Fitting a nanobody to the helices of a DUF3077 protein

One glutamate on the target, a DUF3077 domain-containing protein from Pseudomonas abietaniphila, pairs with two arginines of the starting nanobody at once. It belongs to a helical surface that mixes charged and greasy side chains.

Target sequence: MVTLNEEPFLPSAALDAAEKALKNLRSCISPTQALHTSIAVEDTVKGLKLSGVITDEQAKRLYLLFETTLEIMLRDLAGKEDGPRQFP

Starting nanobody: QVQLVESGGGVVQPGRSLRLSCAASGSLSNILVMGWYRQAPGKQRELVASIIVGLGSKNYADSVKGRFTISRDNSKNTMYLQMNSLKPEDTAVYYCYARKYRDPDSDGLEPVNYWGQGTQVTVSS

A model of the two together, with the target as the first chain:
Amino acid sequence: MVTLNEEPFLPSAALDAAEKALKNLRSCISPTQALHTSIAVEDTVKGLKLSGVITDEQAKRLYLLFETTLEIMLRDLAGKEDGPRQFP
Amino acid sequence: QVQLVESGGGVVQPGRSLRLSCAASGSLSNILVMGWYRQAPGKQRELVASIIVGLGSKNYADSVKGRFTISRDNSKNTMYLQMNSLKPEDTAVYYCYARKYRDPDSDGLEPVNYWGQGTQVTVSS
Repeated sequence: MVTLNEEPFLPSAALDAAEKALKNLRSCISPTQALHTSIAVEDTVKGLKLSGVITDEQAKRLYLLFETTLEIMLRDLAGKEDGPRQFP
Repeated sequence: QVQLVESGGGVVQPGRSLRLSCAASGSLSNILVMGWYRQAPGKQRELVASIIVGLGSKNYADSVKGRFTISRDNSKNTMYLQMNSLKPEDTAVYYCYARKYRDPDSDGLEPVNYWGQGTQVTVSS
């Protein structure tokens, strides 16, 4: 598991927001929740980049981290059946 | 890069059904997820149904399980949401949604989340 604490490549102004976003994504209990949360996580990175708090290179690293995290979450959670049950 | 156009919204009585359609066009390679969001007045957007394209698995919000069914017709690049047993709480603007993989050979900053313009569904007497 990759954490933001192991690679302090972010300015402190961005670190709290990025760590909160990662924690929110990793805490999801369903694929639906993980996907929905990933949109907010993507928006967080976009906001940090547009406000000038992080560079393009830092944003690319965050996007990759969150993409990899989402893909792992979706595969791990997909084993939990949430689809429609047998109908009458 | 991906364009999504919804149709099929309308006004219906409680207990009735509607079928929403989403026509997709543009660069449709590398789609990770397709799905449906909804947003009721004064509320945040809610993901109600999704398909993880590579796995084929379908996922639903608890509030719609057993009533809504998502499906896809790859030959027409069209996604559907069959909404049965509609309730007033289902009243919302429904948005088609697609998420692409990030391509490791790209600049890495392109958008991956794509939205349609929305179609209104109103469930009332």

The structures are predictions, and every binding outcome is computed from them rather than measured. Numbering runs sequentially along each chain, without an antibody scheme.

That glutamate is the target's Glu42, and its partners are Arg99 and Arg102 in the binder's CDR3 loop. Nearby, the binder's framework meets the target's Leu35, His36 and Ile39. Each trial makes replacements in the baseline, the best binder so far.

Trial 1. Glycine 108 to valine changes a CDR3 residue that only grazes the target's Lys60 and Tyr63. Relative to the baseline, it is predicted to bind far better. Val108 rests against the target's Lys49, Asp56, Ala59 and Lys60, and its backbone hydrogen-bonds to Tyr63. The branched side chain probably fills space that glycine leaves empty. This becomes the baseline.

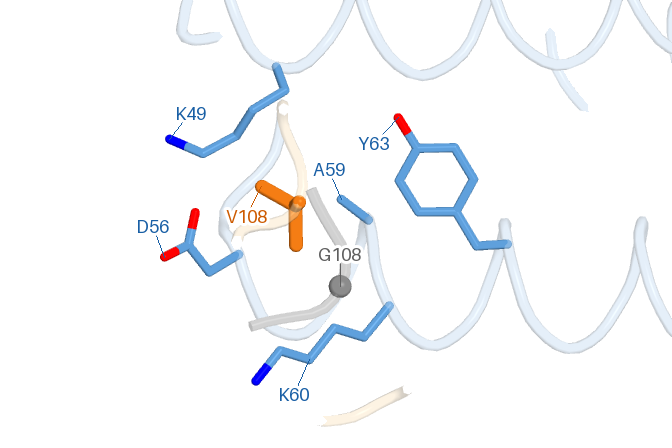
Glycine 108 to valine near Lys49, Asp56, Ala59, Lys60 and Tyr63, with the old binder laid onto the new pose (old side chain gray, new orange, target blue). Each close-up shows one of several predicted models, with close polar atoms joined by dashes; the discussion ignores those that don't recur across predictions.

Trial 2. Proline 104 to leucine and leucine 109 to alanine come together in CDR3. The proline brushes the target's Lys60, and the leucine lies against Lys49 and Leu50. With both applied, predicted binding weakens sharply. Leu104 reaches the target's Leu64, but Ala109 holds no lasting contact, and the binder's Val108 loses its hydrogen bond. Lost hydrophobic packing may be responsible, though neither replacement is isolated.

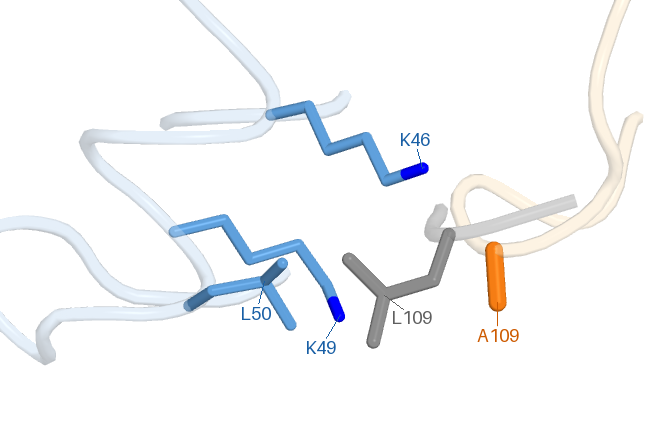
Leucine 109 to alanine, with the target's Lys46, Lys49 and Leu50.

Trial 3. Tyrosine 101 to glutamate replaces a CDR3 ring that leans on the target's Glu71. Per the model, affinity falls a long way. The binder cannot be placed with confidence, so the contacts offer no explanation.

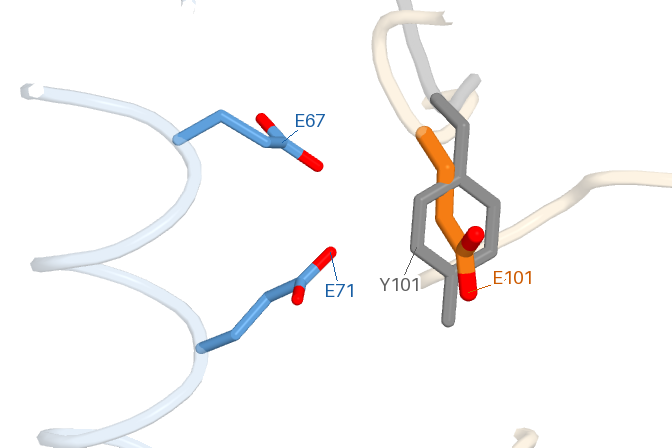
Tyrosine 101 to glutamate, with the target's Glu67 and Glu71.

Trial 4. Leucine 32 to phenylalanine enlarges a CDR1 residue that skims the target's Leu70. Against the baseline, the prediction is about equivalent. Phe32 settles onto Leu70 while the binder's Arg99 leaves it, perhaps an even trade. The baseline stays.

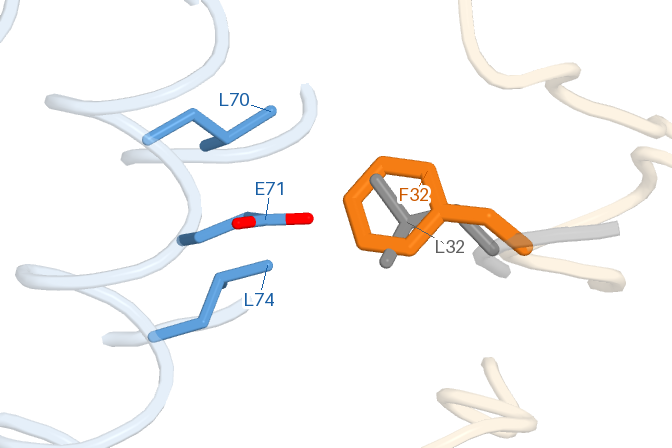
Leucine 32 to phenylalanine, with the target's Leu70, Glu71 and Leu74.

Trial 5. Asparagine 59 to phenylalanine, in CDR2, joins tyrosine 101 to phenylalanine. The old residues touch the target's Pro31 and Glu71, respectively. The binder bearing both is expected to stick far worse than the baseline. No reliable pose emerges, and either replacement could be responsible.

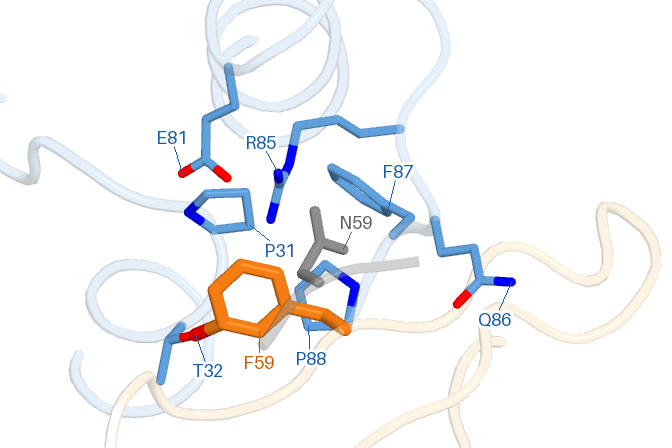
Asparagine 59 to phenylalanine, with target residues including Pro31 and Thr32.

Trial 6. Serine 57 to glutamine lengthens a CDR2 residue just within reach of the target's Ala78. My read of the prediction is a loss in affinity. Gln57 presses against Ala78, but the binder's Leu47 and Ile52 lose the target's Leu35 and Leu74. The extra bulk may nudge neighboring contacts apart.

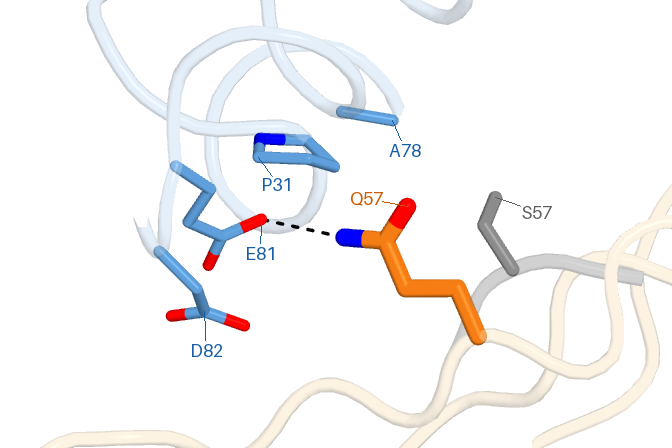
Serine 57 to glutamine, with the target's Pro31, Ala78, Glu81 and Asp82.

Trial 7. Lysine 100 to arginine alters a CDR3 residue in faint contact with the target's Glu67. Relative to the baseline, modelled binding is about the same. Arg100 keeps the charge and stays peripheral, while the binder's Arg99 exchanges its Glu67 salt bridge for a hydrogen bond to the target's Ser38. Lysine stays.

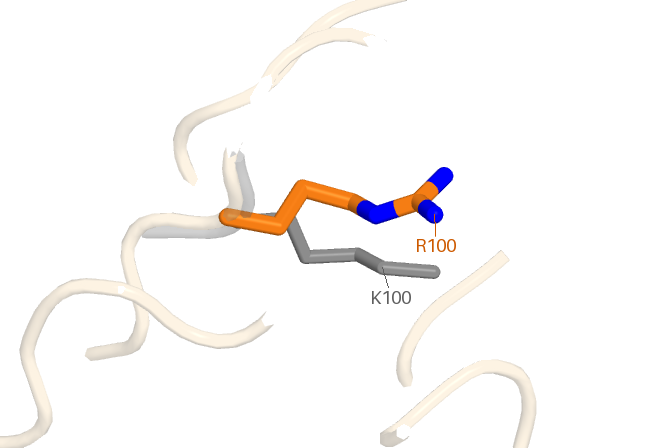
Lysine 100 to arginine, with no target residue close enough to draw.

Trial 8. Tyrosine 101 to glutamate returns, now with serine 106 to methionine, also in CDR3. The tyrosine rests on the target's Glu71, and the serine grazes Lys60. When both are applied, predicted binding strengthens. Glu101 lies against the target's Glu67 and Glu71 despite their matching charge, and Met106 hardly meets Lys60. Comparison with trial 3 shows that methionine makes the difference when glutamate is present, but the contacts do not say why. Both carry forward.

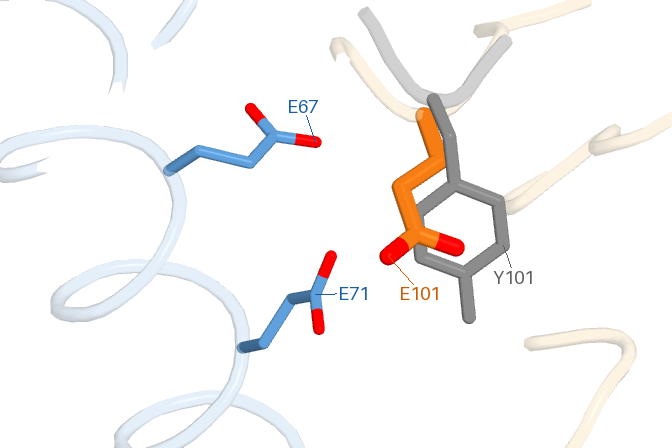
Tyrosine 101 to glutamate beside the target's Glu67 and Glu71.

Trial 9. Glycine 56 to asparagine, in CDR2, accompanies arginine 102 to phenylalanine. The glycine brushes the target's Arg85, while the arginine forms a salt bridge with Glu42 and touches Tyr63 and Glu67. Per the model, affinity drops steeply. Asn56 finds no steady partner. Phe102 spreads across the target's Lys60, Tyr63, Leu64 and Glu67 but cannot pair with Glu42. That lost charge is a plausible cause, though the asparagine may contribute.

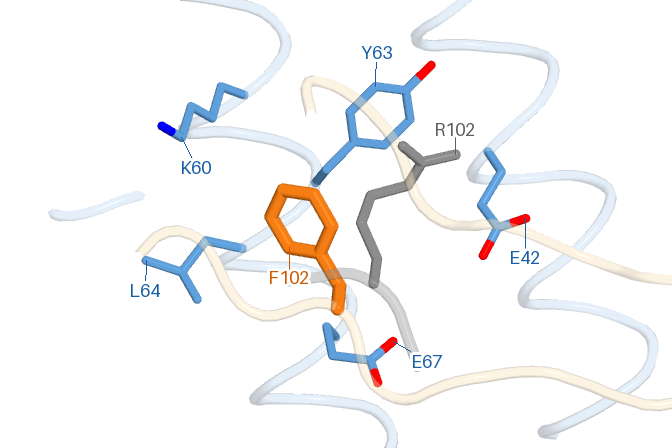
Arginine 102 to phenylalanine, with the target's Glu42, Lys60, Tyr63, Leu64 and Glu67.

Trial 10. Serine 57 to isoleucine revisits the light contact with the target's Ala78. Against the baseline, predicted binding is weaker. Ile57 nestles against Ala78, as glutamine did. With polar and hydrophobic replacements both losing, size looks like the problem.

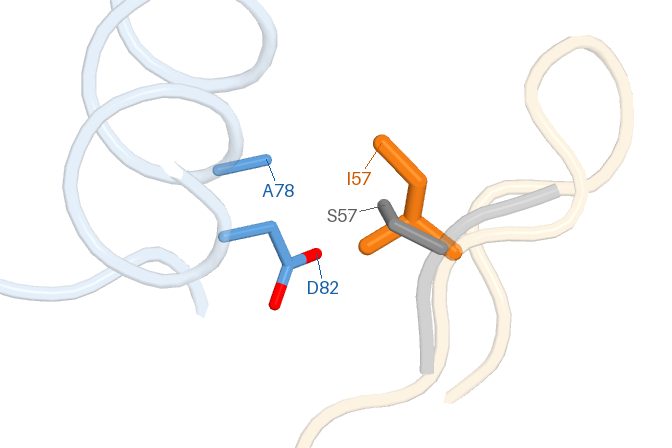
Serine 57 to isoleucine, with the target's Ala78 and Asp82.

Trial 11. Tyrosine 97 to phenylalanine and arginine 99 to threonine both fall in CDR3. The tyrosine skims the target's Ile39, and the arginine forms salt bridges with Glu42 and Glu67. This binder is expected to stick far worse than the baseline. It takes a different pose, with Phe97 on the target's Leu35 and Thr99 on Ile39. Losing the salt bridges may unmoor the loop, although the tyrosine's hydroxyl disappears too.

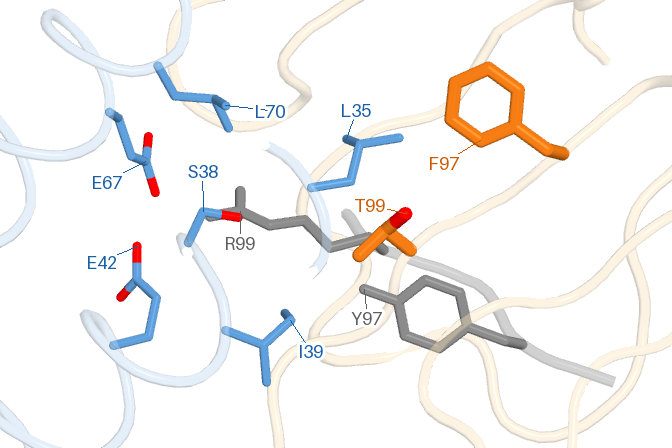
Arginine 99 to threonine and tyrosine 97 to phenylalanine, with target residues including Leu35, Ile39, Glu42 and Glu67.

Trial 12. Valine 33 to alanine trims a CDR1 residue that sits against the target's Leu35. I read the prediction as a gain in affinity. Ala33 keeps that contact, the binder's Tyr97 and Arg99 now reach Leu35 too, and Tyr97 regains Ile39. A smaller side chain may let the surfaces fit more closely. This becomes the baseline.

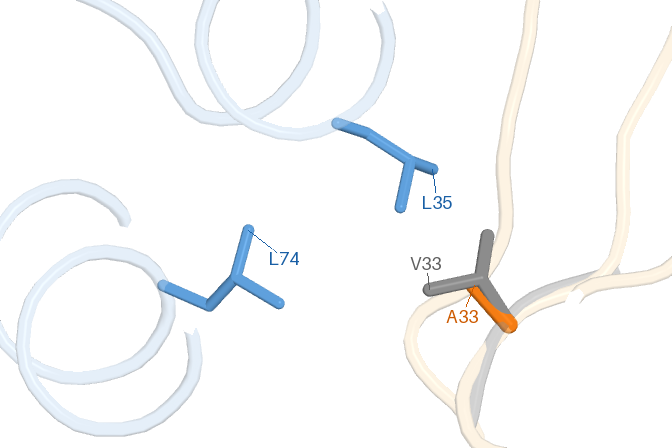
Valine 33 to alanine, with the target's Leu35 and Leu74.

Trial 13. Arginine 102 to valine changes, on its own, a residue that pairs with the target's Glu42 and touches Tyr63 and Glu67. Relative to the baseline, it is predicted to bind worse. Val102 retains the Tyr63 and Glu67 contacts, including a backbone hydrogen bond, which points to the missing salt bridge as the likely cost.

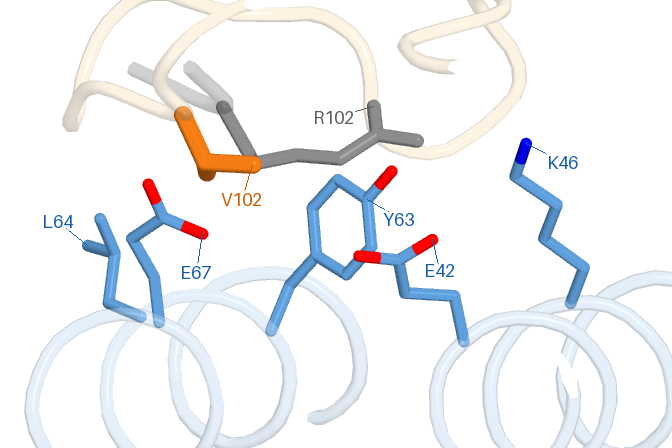
Arginine 102 to valine, with target residues including Glu42, Tyr63 and Glu67.

Trial 14. Arginine 99 to isoleucine comes with glutamate 101 to leucine. The arginine touches the target's Leu35 and pairs with Glu42 and Glu67, while the glutamate sits near Glu71. With both applied, modelled binding weakens greatly. Leu101 lies against Glu67 and Glu71, but Ile99 makes only glancing contacts. Any relief from charge repulsion seems too small to offset the lost salt bridges.

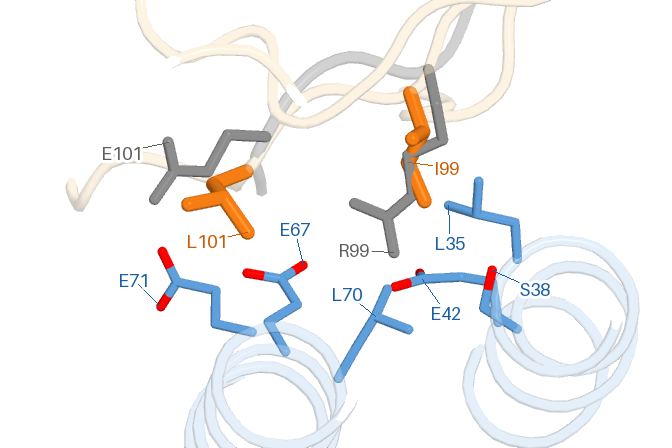
Arginine 99 to isoleucine and glutamate 101 to leucine, with target residues including Glu42, Glu67 and Glu71.

Trial 15. Arginine 99 to valine is paired with proline 104 to tyrosine. The arginine holds the target's Leu35, Glu42 and Glu67, and the proline brushes Lys60. Per the model, affinity is far lower. The pose shifts, putting Val99 on the target's Gly47 and Tyr104 on Ala21, Asn24 and Val41. The result again suggests that Arg99 anchors the loop, but the proline could matter too.

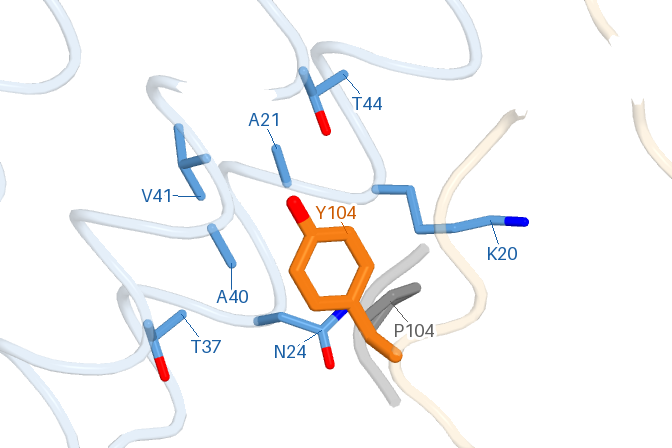
Proline 104 to tyrosine, with the old binder laid onto the new pose and target residues including Ala21, Asn24 and Val41.

Trial 16. Glutamate 101 to asparagine removes a negative charge near the target's Glu71. Against the baseline, the prediction is roughly equivalent. Asn101 hydrogen-bonds to Glu71 and touches Glu67, so the apparent charge clash probably costs little. Glutamate stays.

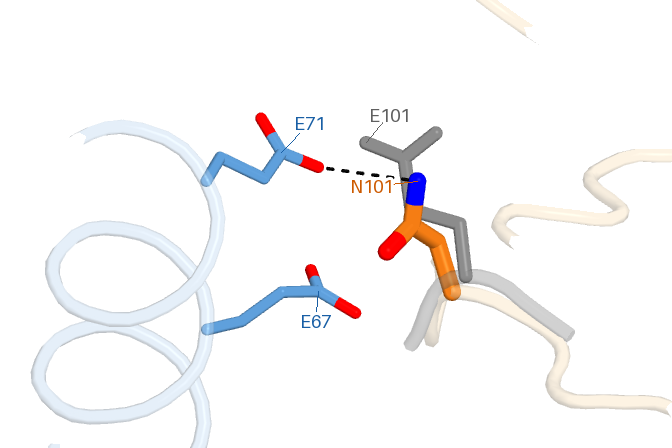
Glutamate 101 to asparagine, with the target's Glu67 and Glu71.

Trial 17. Proline 111 to glycine loosens CDR3 where it grazes the target's Lys46. This binder is expected to stick about as well as the baseline. Gly111 remains marginal. The binder's Ile52 gains the target's Leu35 while Tyr97 and Arg99 lose it, suggesting that those contacts can be traded. Proline stays.

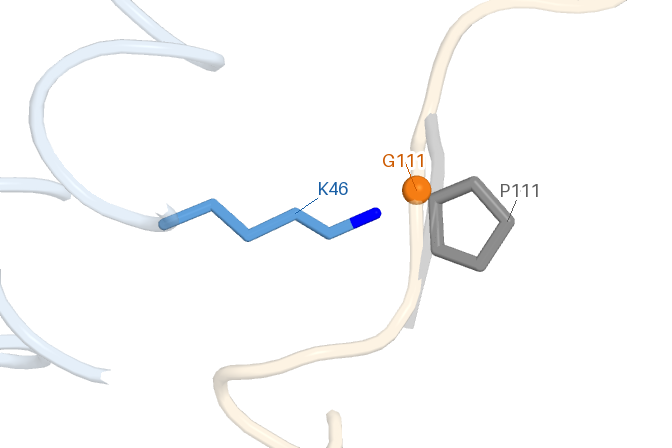
Proline 111 to glycine, with the target's Lys46.

Trial 18. Leucine 55 to tyrosine changes a CDR2 residue lying along the target's Arg75. My read of the prediction is no real difference. Tyr55 keeps the same partner, and its ring apparently adds little. Leucine stays.

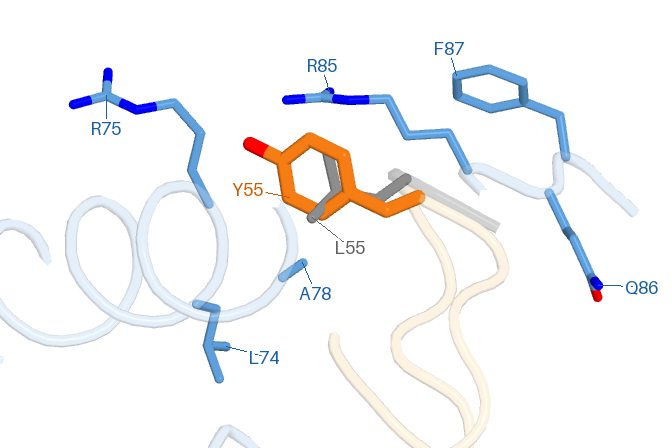
Leucine 55 to tyrosine, with target residues including Leu74, Arg75 and Ala78.

The best design comes from trial 12 and carries Ala33, Glu101, Met106 and Val108. It is predicted to bind far better than the start, with a confidently modelled interface.

Final nanobody: QVQLVESGGGVVQPGRSLRLSCAASGSLSNILAMGWYRQAPGKQRELVASIIVGLGSKNYADSVKGRFTISRDNSKNTMYLQMNSLKPEDTAVYYCYARKERDPDMDVLEPVNYWGQGTQVTVSS

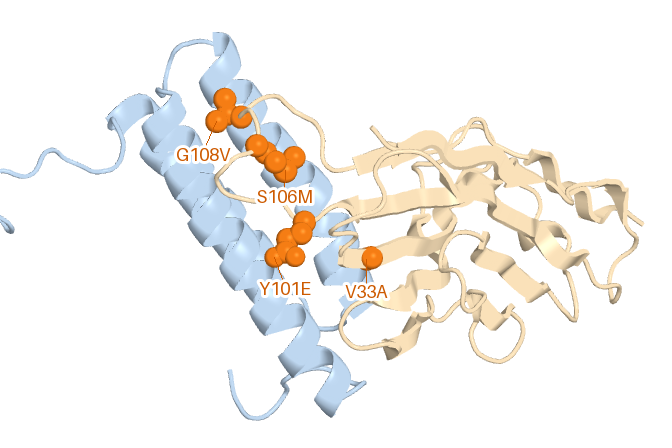
The whole final complex, with the target pale blue, the binder pale orange and side chains that differ from the start as orange spheres.

For this target, the predictions favor arginines at binder positions 99 and 102, facing the target's Glu42 and Glu67. The evidence is direct for 102, while 99 only changes in pairs. They also favor a compact hydrophobic side chain at 108, beside the target's Ala59 and Tyr63, and probably leucine at 109 against Leu50. Small residues suit binder positions 33 and 57. The binder's Tyr37, Leu47 and Trp115 cover the target's patch around Leu35 and Ile39, though none is tested.

The predictions argue against trading either arginine for an uncharged side chain, enlarging position 57, or introducing Glu101 without Met106. Extra bulk at binder positions 32 and 55 brings no expected gain.